The target is the response regulator NasT, from unclassified Lachnospiraceae.

Target sequence, possibly a single domain of the protein: MGAIIVAMPQLTDSRRIADIIKNSEIPNETVTCNSGSEVLRRVEDTDVDLVVGTKSFSDMGFEELLNYLPPNVKYVLLTKDSTLNYFSDNLVRLLMPFKPSDFISTLLMLLPDFVYHSRKKPKRSQKEQEVIDEAKRILMDRNEMTEPEAFRYIQKTSMDTGRTMVESAQMILMLNSE

Starting minibinder sequence: SEEDRARFESLAYAYEQHGLYSGFLERQLRRSSSRRERRRLRAKLEFIADRMEELAADMREIIERNQ

The two are predicted to dock like this:
């Protein structure tokens, strides 16, 4: 089990974010940094699973840092820039501001040693979920969408038209029943 | 409201990132012949699916609140 490095330009921000992790169910040790070169030094010295970082440091940008990191180290990019168009197998972006719970779930998604055991049932009714699932299947089949793309389409349609998710899914089913 | 729009944007962005990462894991699963690796990937995909459902529920709540 490797450490999580928290590397923000201001060390006080690094400590604040590290405290969120320490107060969570994540068992990994945390290390705080404030530069890209310090991150690289610590990755050489210790076993590191994940880096939580920013778009740029005083000494390098995140793209350069990613090029130097070992391929098994994941990077969570905290940014306010929703237009940032960079994607990698080892990078996940999280838009600020965010809830601590969303931040923790993003880390758990990437951590190699996390074992998930579902303990919950969905709160949506079975019939409502079936309608939404069928609409997703239609969008995936006819419009060559991935499942997340199909779901986001239904959500955007719901927001744009003032409908619930179930209502939007029902409309998709009706329009495609011919 | 302005706060609801910002929150919805953040949720939608996170949902998209989870979906993209699950796509990478699905491709890895298709190429994997190791029983242990396949089990690990399936467990992580289930986690991502459950988290995406929670993100979607939060987005739906915002939509309903603004009707």
């Amino acid at each position: 089990m490797g450490a999580i490095i928290v590397a923000m330009p201001q060390l006080t921000d690094s400590r604040r974010i590290a405290d969120i992790i320490k107060n969570s169910e994540i068992p990994n040790e945390t290390v705080t940094c404030n530069s890209g070169s310090e991150v690289l030094r610590r990755v050489e010295d210790t076993d590191v699973d994940l880096v939580v970082g920013t778009k740029s440091f005083s000494d390098m940008g995140f793209e350069e840092l990613l090029n130097y990191l070992p391929p098994n180290v994941k990077y969570v990019l905290l940014t306010k820039d929703s237009t940032l168009n960079y994607f990698s197998d080892n990078l996940v972006r999280l838009l600020m501001p965010f809830k601590p719970s969303d931040f923790i779930s993003t880390l758990l998604m990437l951590l190699p040693d996390f074992v998930y055991h579902s303990r919950k049932k969905p709160k949506r009714s079975q019939k409502e979920q079936e309608v939404i699932d069928e609409a997703k299947r239609i969008l995936m089949d006819r419009n060559e969408m991935t499942e997340p793309e199909a779901f986001r389409y239904i959500q955007k349609t719901s927001m744009d038209t003032g409908r619930t998710m179930v209502e939007s899914a029902q409309m998709i089913l009706m329009l495609n029943s011919e | 409201s302005e706060e609801d729009r910002a929150r919805f944007e953040s949720l939608a962005y996170a949902y998209e990132q989870h979906g993209l990462y699950s796509g990478f894991l699905e491709r890895q699963l298709r190429r994997s012949s190791s029983r242990r690796e396949r089990r690990r990937l399936r467990a992580k995909l289930e986690f991502i699916a459950d988290r995406m459902e929670e993100l979607a529920a939060d987005m739906r709540e915002i939509i309903e609140r603004n009707q």

All structures and binding outcomes described here are computational predictions, not measurements.

The first step, E16->G/L20->N in the binder's first helix, leaves predicted affinity about the same. E16 gives up a salt bridge with target R152, and L20 its nonpolar contact with target F87. Neither new residue keeps a consistent hold on the target, which suggests that these contacts contribute little at this stage. The starting sequence remains the working design.

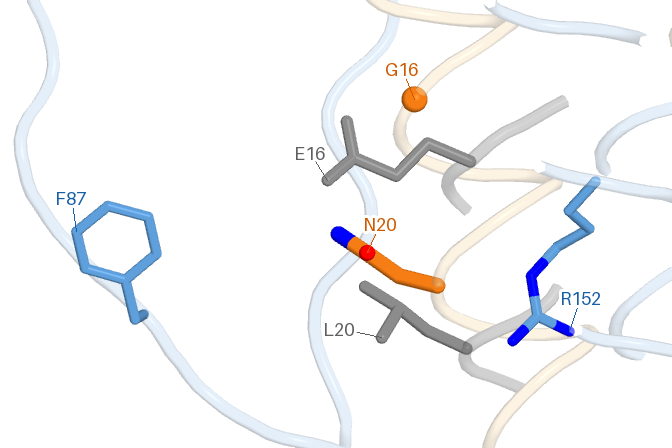
E16->G/L20->N near target F87 and R152, with old side chains in gray, new ones in orange and target residues in blue. These views use one predicted model apiece and draw its polar contacts as dashes; the text counts only contacts that most of the models share.

With F47->N/E53->L, both in the second helix, the variant scores below the working design and is dropped. The ring of F47 lies against a largely hydrophobic target patch formed by S105, L108, M109, F114 and Y116, while E53 pairs with target R124. The variant cannot be placed reliably on the target. A small polar amide is probably a poor substitute for the ring, although the charge lost at position 53 may also matter.

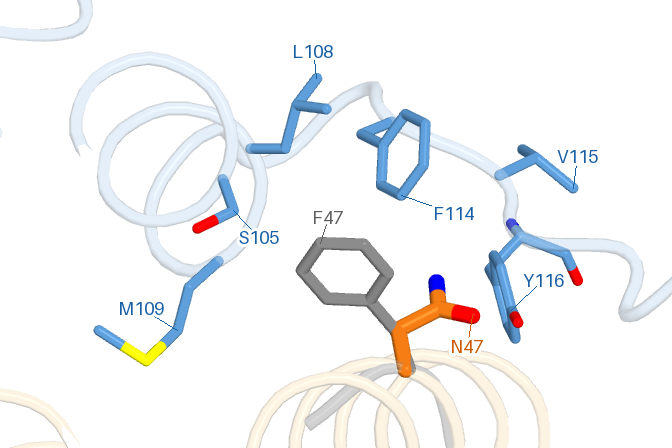
F47->N, with the variant overlaid on the earlier design's pose, beside target S105, L108, M109, F114 and Y116.

Y15->R, in the first helix, makes no appreciable difference to predicted affinity. The tyrosine only grazes target P148 and F151, and the arginine finds no lasting partner. In this design the position appears to have little to lose, and the replacement is not kept.

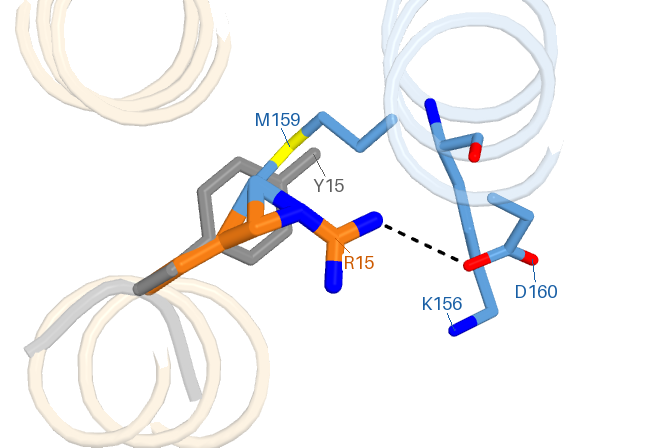
Y15->R, with the old binder overlaid on the new pose, near target K156, M159 and D160.

Q17->E, also in the first helix, is predicted to stabilize the complex greatly. The glutamine simply rests against target R93. Glutamate preserves that contact and adds a salt bridge to the arginine and a hydrogen bond to its backbone. The two side chains are nearly the same size, so the likely benefit is a complementary charge gained without disturbing the fit. E17 enters the working design.

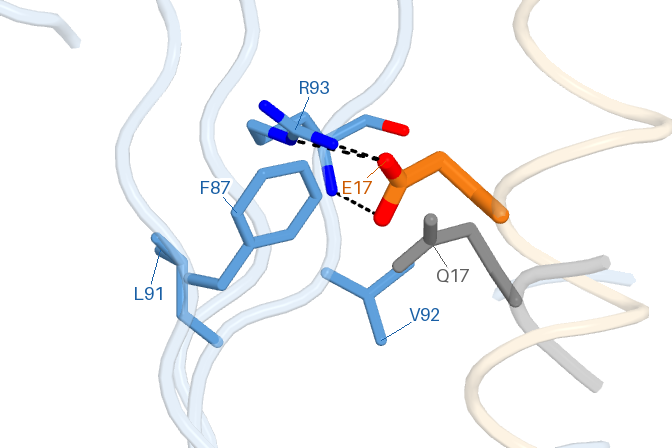
Q17->E with target F87, L91, V92 and R93.

Predicted affinity is much lower after Y21->A, one turn further along the same helix. The tyrosine covers the hydrophobic side chains of target V92, M109 and L110, and without it the model finds no dependable binding arrangement. A methyl group presumably cannot reach across the surface that the ring occupies. The working design keeps Y21.

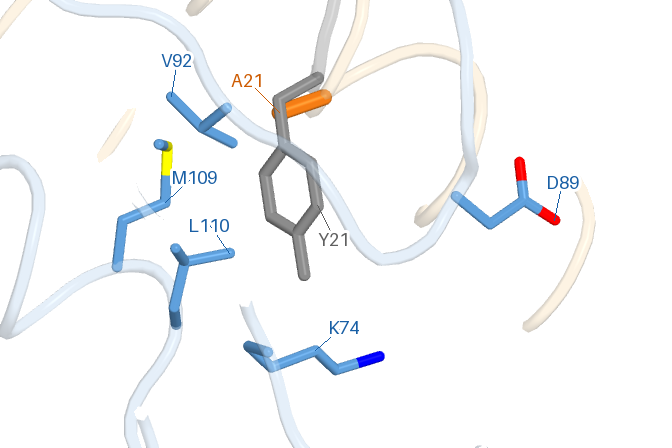
Y21->A with target K74, D89, V92, M109 and L110.

The next step, F47->M in the second helix, scores far below the working design and is discarded. Methionine is hydrophobic and might seem suited to the patch around target L108, M109 and F114, yet the binder's placement again becomes uncertain. Because this replacement is made alone, it shows that the prediction depends heavily on F47. A flexible chain apparently cannot stand in for a broad, rigid ring.

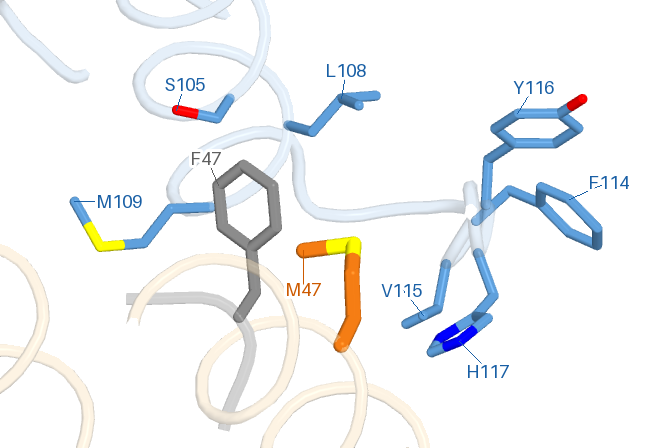
F47->M with target S105, L108, M109, F114 and Y116.

For M52->R, in the second helix, predicted affinity is essentially unchanged. The methionine lies along target R152, whereas the arginine makes no persistent contact and the binder settles somewhat differently. A positive charge is an unpromising neighbor for R152, but neither it nor the lost contact carries an evident cost. M52 stays.

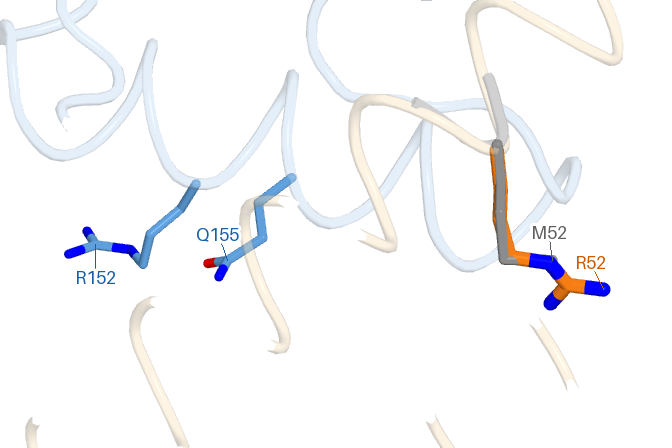
M52->R near target R152 and Q155.

E54->N, in the same helix, is predicted to destabilize the complex severely. Neither residue has a sustained contact with the target, so direct contacts do not explain the result. The binder does move: its R51 gains a contact with target D102, while its K44 and D50 no longer lie against target M109 and Y116, respectively. Removing a negative charge near the target's lysines could contribute, as could asparagine's weaker preference for helices, but both explanations are conjecture. E54 is retained.

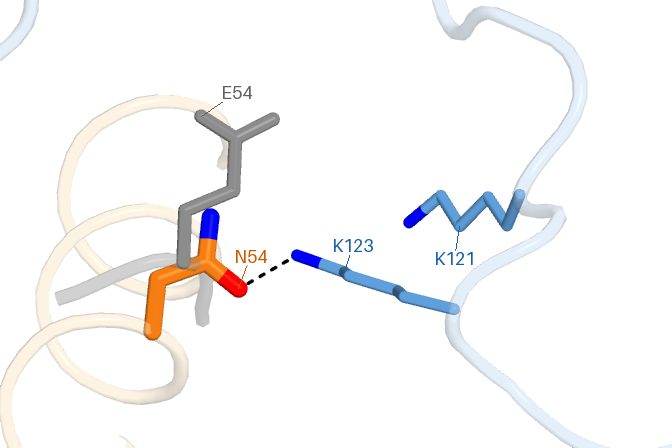
E54->N near target K121 and K123.

The variant carrying R60->L, late in the second helix, scores above the working design. The arginine only brushes target S158, M159 and R163, whereas leucine sits against S158 and G162. Elsewhere, binder Y15 and A56 gain contacts with target M159, and binder E16 forms a salt bridge with target K156. A compact, uncharged side chain may let this region draw closer, particularly with R163 nearby. L60 is carried forward.

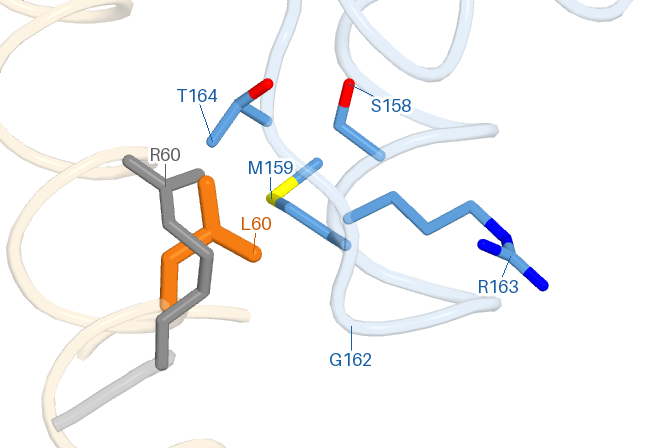
R60->L with target S158, M159, G162, R163 and T164.

F24->K/A56->I, one replacement in each helix, gives a much lower predicted affinity and is rejected. F24 rests against target D89; lysine makes a hydrogen bond to that residue's backbone but brings a positive charge close to target K74. A56 fits against target M159, whereas the bulkier isoleucine only skims target F151. The binder moves, and its Y15 and E16 lose their interactions with target Q155, M159 and K156. Repulsion and crowding are both plausible causes, and this step cannot separate them.

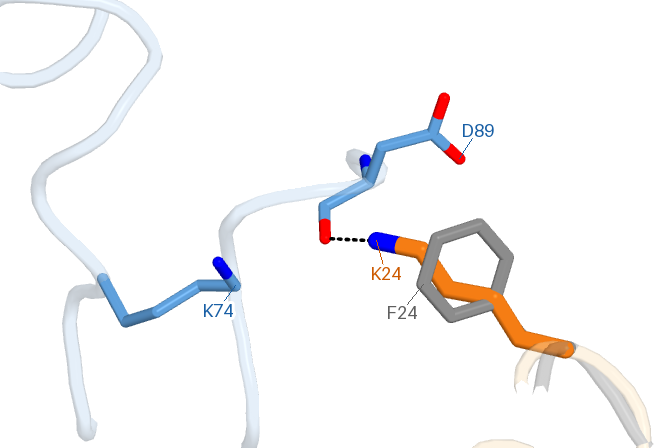
F24->K, with the old binder overlaid on the new pose, beside target K74 and D89.

Combining F47->L in the second helix with Q67->T at the binder's C-terminus is predicted to destabilize the complex strongly. Q67 has only a marginal contact with target G162, while F47 spans the patch around target M109. No trustworthy arrangement emerges for the variant. The replacements are not tested separately, but the result agrees with F47->M in suggesting that hydrophobicity alone is insufficient at position 47. Neither is adopted.

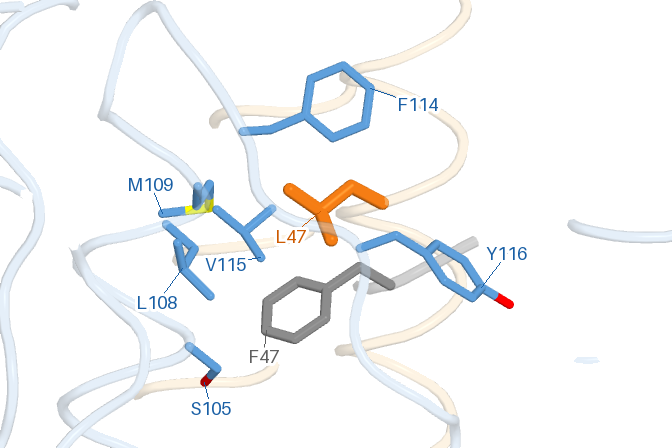
F47->L with target S105, L108, M109, F114 and Y116.

Predicted affinity is higher with H18->Y/A43->S, in the first and second helices respectively. The histidine contacts target M109. Tyrosine keeps that contact, extends over target T106, and makes hydrogen bonds to the T106 side chain and the backbone of D102 and T106. Position 43 only grazes target Y116, whether as alanine or serine. The contacts point to the longer, hydroxyl-tipped ring as the likelier source of the gain, though no variant isolates it. Both replacements join the working design.

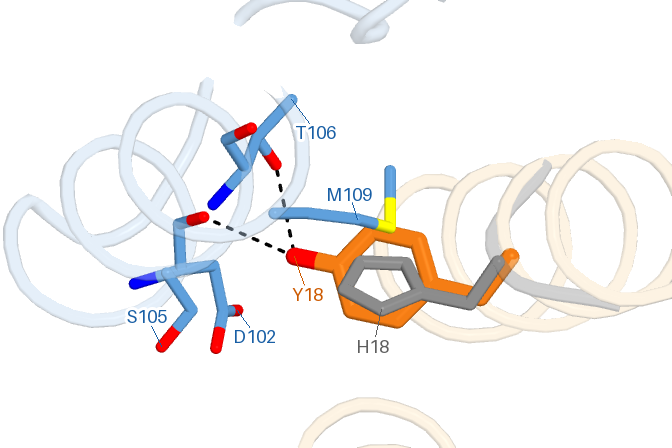
H18->Y with target D102, S105, T106 and M109.

Y15->N, in the first helix, scores below the working design and is set aside. By now Y15 lies against target Q155 and M159 and forms a hydrogen bond with Q155, while the shorter asparagine merely brushes target F151. Binder E16, A56 and L60 also lose contacts with target K156, M159 and G162, respectively. The contrast with the neutral Y15->R may reflect arginine's greater length, or the fact that Y15 was hardly engaged in that earlier design.

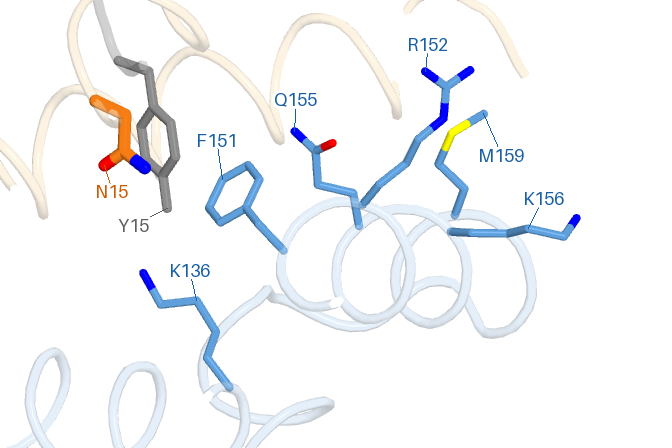
Y15->N with target F151, R152, Q155, K156 and M159.

The pair Y13->A/L60->Q, one in each helix, is predicted to destabilize the complex. Y13 covers target S82, R93 and L95, of which alanine reaches only L95. L60 lies against target G162 and R163, whereas glutamine makes only glancing contact with target T164 and M165. Binder Y15 also loses its hold on target Q155 and M159. Reduced packing at either site could account for the decline, and the working design is unchanged.

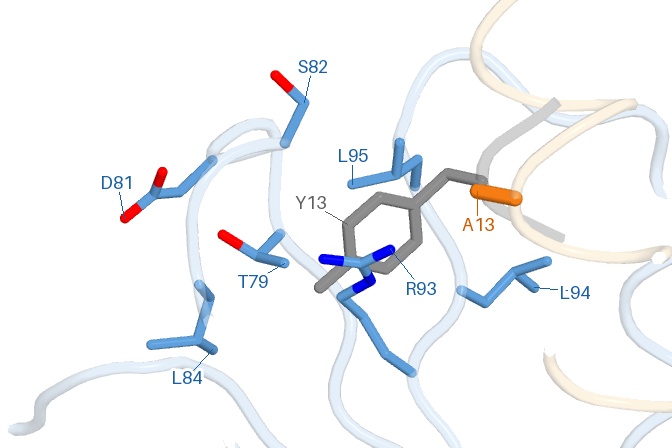
Y13->A with target S82, L84, R93, L94 and L95.

R40->M/D58->W, both in the second helix, lowers predicted affinity. R40 is at the very edge of contact with target P112, and methionine finds no regular partner. D58 forms a salt bridge with target K99, which tryptophan exchanges for a faint contact with target S101 and D102. Binder S10 also loses a hydrogen bond to the backbone of target L95. Trading an ion pair for a large, poorly buried ring is a plausible cause, although R40->M may share in it. Neither replacement is kept.

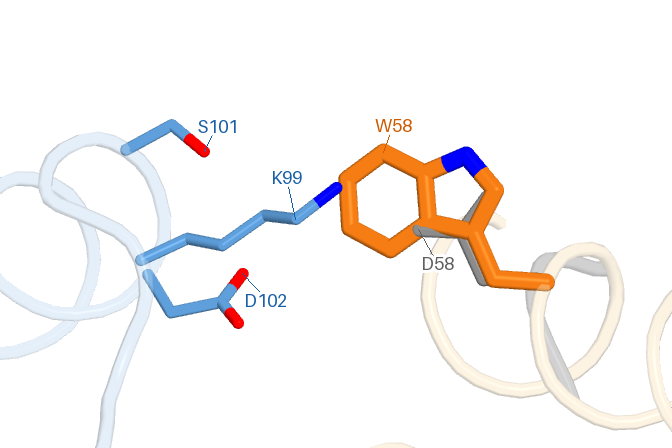
D58->W with target K99, S101 and D102.

A6->E/Y13->V, both in the first helix, is predicted to stabilize the complex. A6 has no consistent partner, but the longer glutamate reaches target P97. Valine keeps the tyrosine's contacts with target R93 and L95, while binder E9 now lies against target S82. Binder E17 gains a contact with target V92 and loses its hydrogen bond to the R93 backbone; binder E16 and Y21 lose contacts with target K156 and V92, respectively. Position 13 apparently needs no ring, and valine reaches R93 where alanine did not, but the gain belongs to the pair. Both are carried forward.

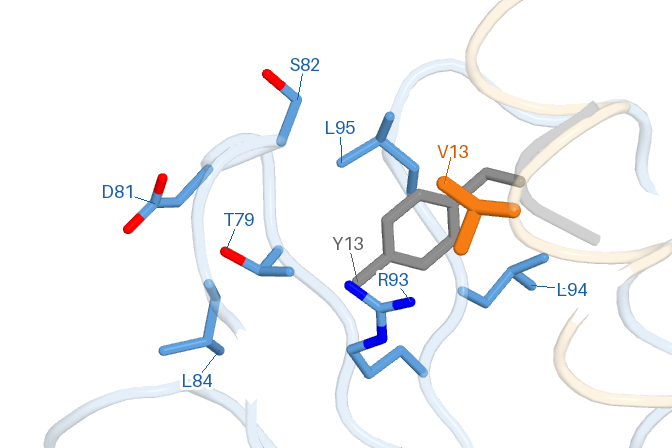
Y13->V with target S82, L84, R93, L94 and L95.

With Y21->A/E53->D, in the first and second helices, the variant scores far below the working design and is not adopted. Alanine still touches target M109 but no longer reaches L110. E53 forms a salt bridge with target K123 and lies against F151, and the shorter aspartate maintains neither interaction. Binder Y15 and M59 also lose contact with target M159. Y21->A was very costly alone in an earlier design, so it may suffice to explain the loss, leaving the effect of E53->D unresolved.

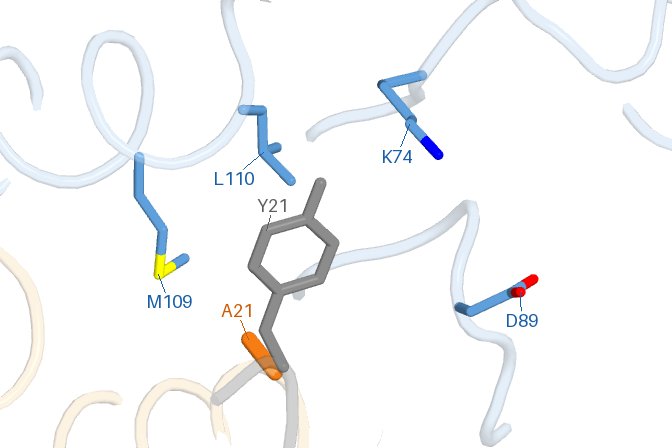
Y21->A with target K74, D89, M109 and L110.

The best design overall carries A6->E/Y13->V/Q17->E/H18->Y/A43->S/R60->L. Its predicted affinity is much higher than that of the starting binder, and its interface is modelled with confidence.

Final sequence: SEEDRERFESLAVAYEEYGLYSGFLERQLRRSSSRRERRRLRSKLEFIADRMEELAADMLEIIERNQ

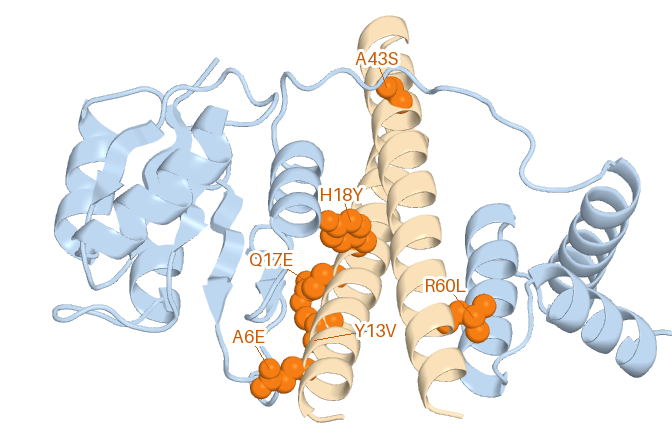
The whole final complex, with the target in pale blue, the binder in pale orange and side chains that differ from the start as orange spheres.

The predictions favor a binder that surrounds target M109 and its hydrophobic neighbors with aromatic rings. Phenylalanine at binder position 47 and tyrosine at 21 have the strongest support, and tyrosine at 18, introduced together with S43, adds hydrogen bonds at target D102 and T106. Target R93 is best met by glutamate at binder position 17, with V13 alongside and E6 reaching target P97, the latter two supported only as a pair. Around target Q155 to G162, the models prefer leucine at binder position 60 and, with it in place, tyrosine at 15. They also favor keeping E54, for reasons the contacts leave unclear.

The changes most clearly disfavored are non-aromatic side chains at binder position 47, truncation at 21, and asparagine at 15 or 54. Paired replacements suggest, less firmly, avoiding a positive charge at 24 near target K74, added bulk at 56, and loss of the salt bridges that binder E53 and D58 can form with the target's basic residues.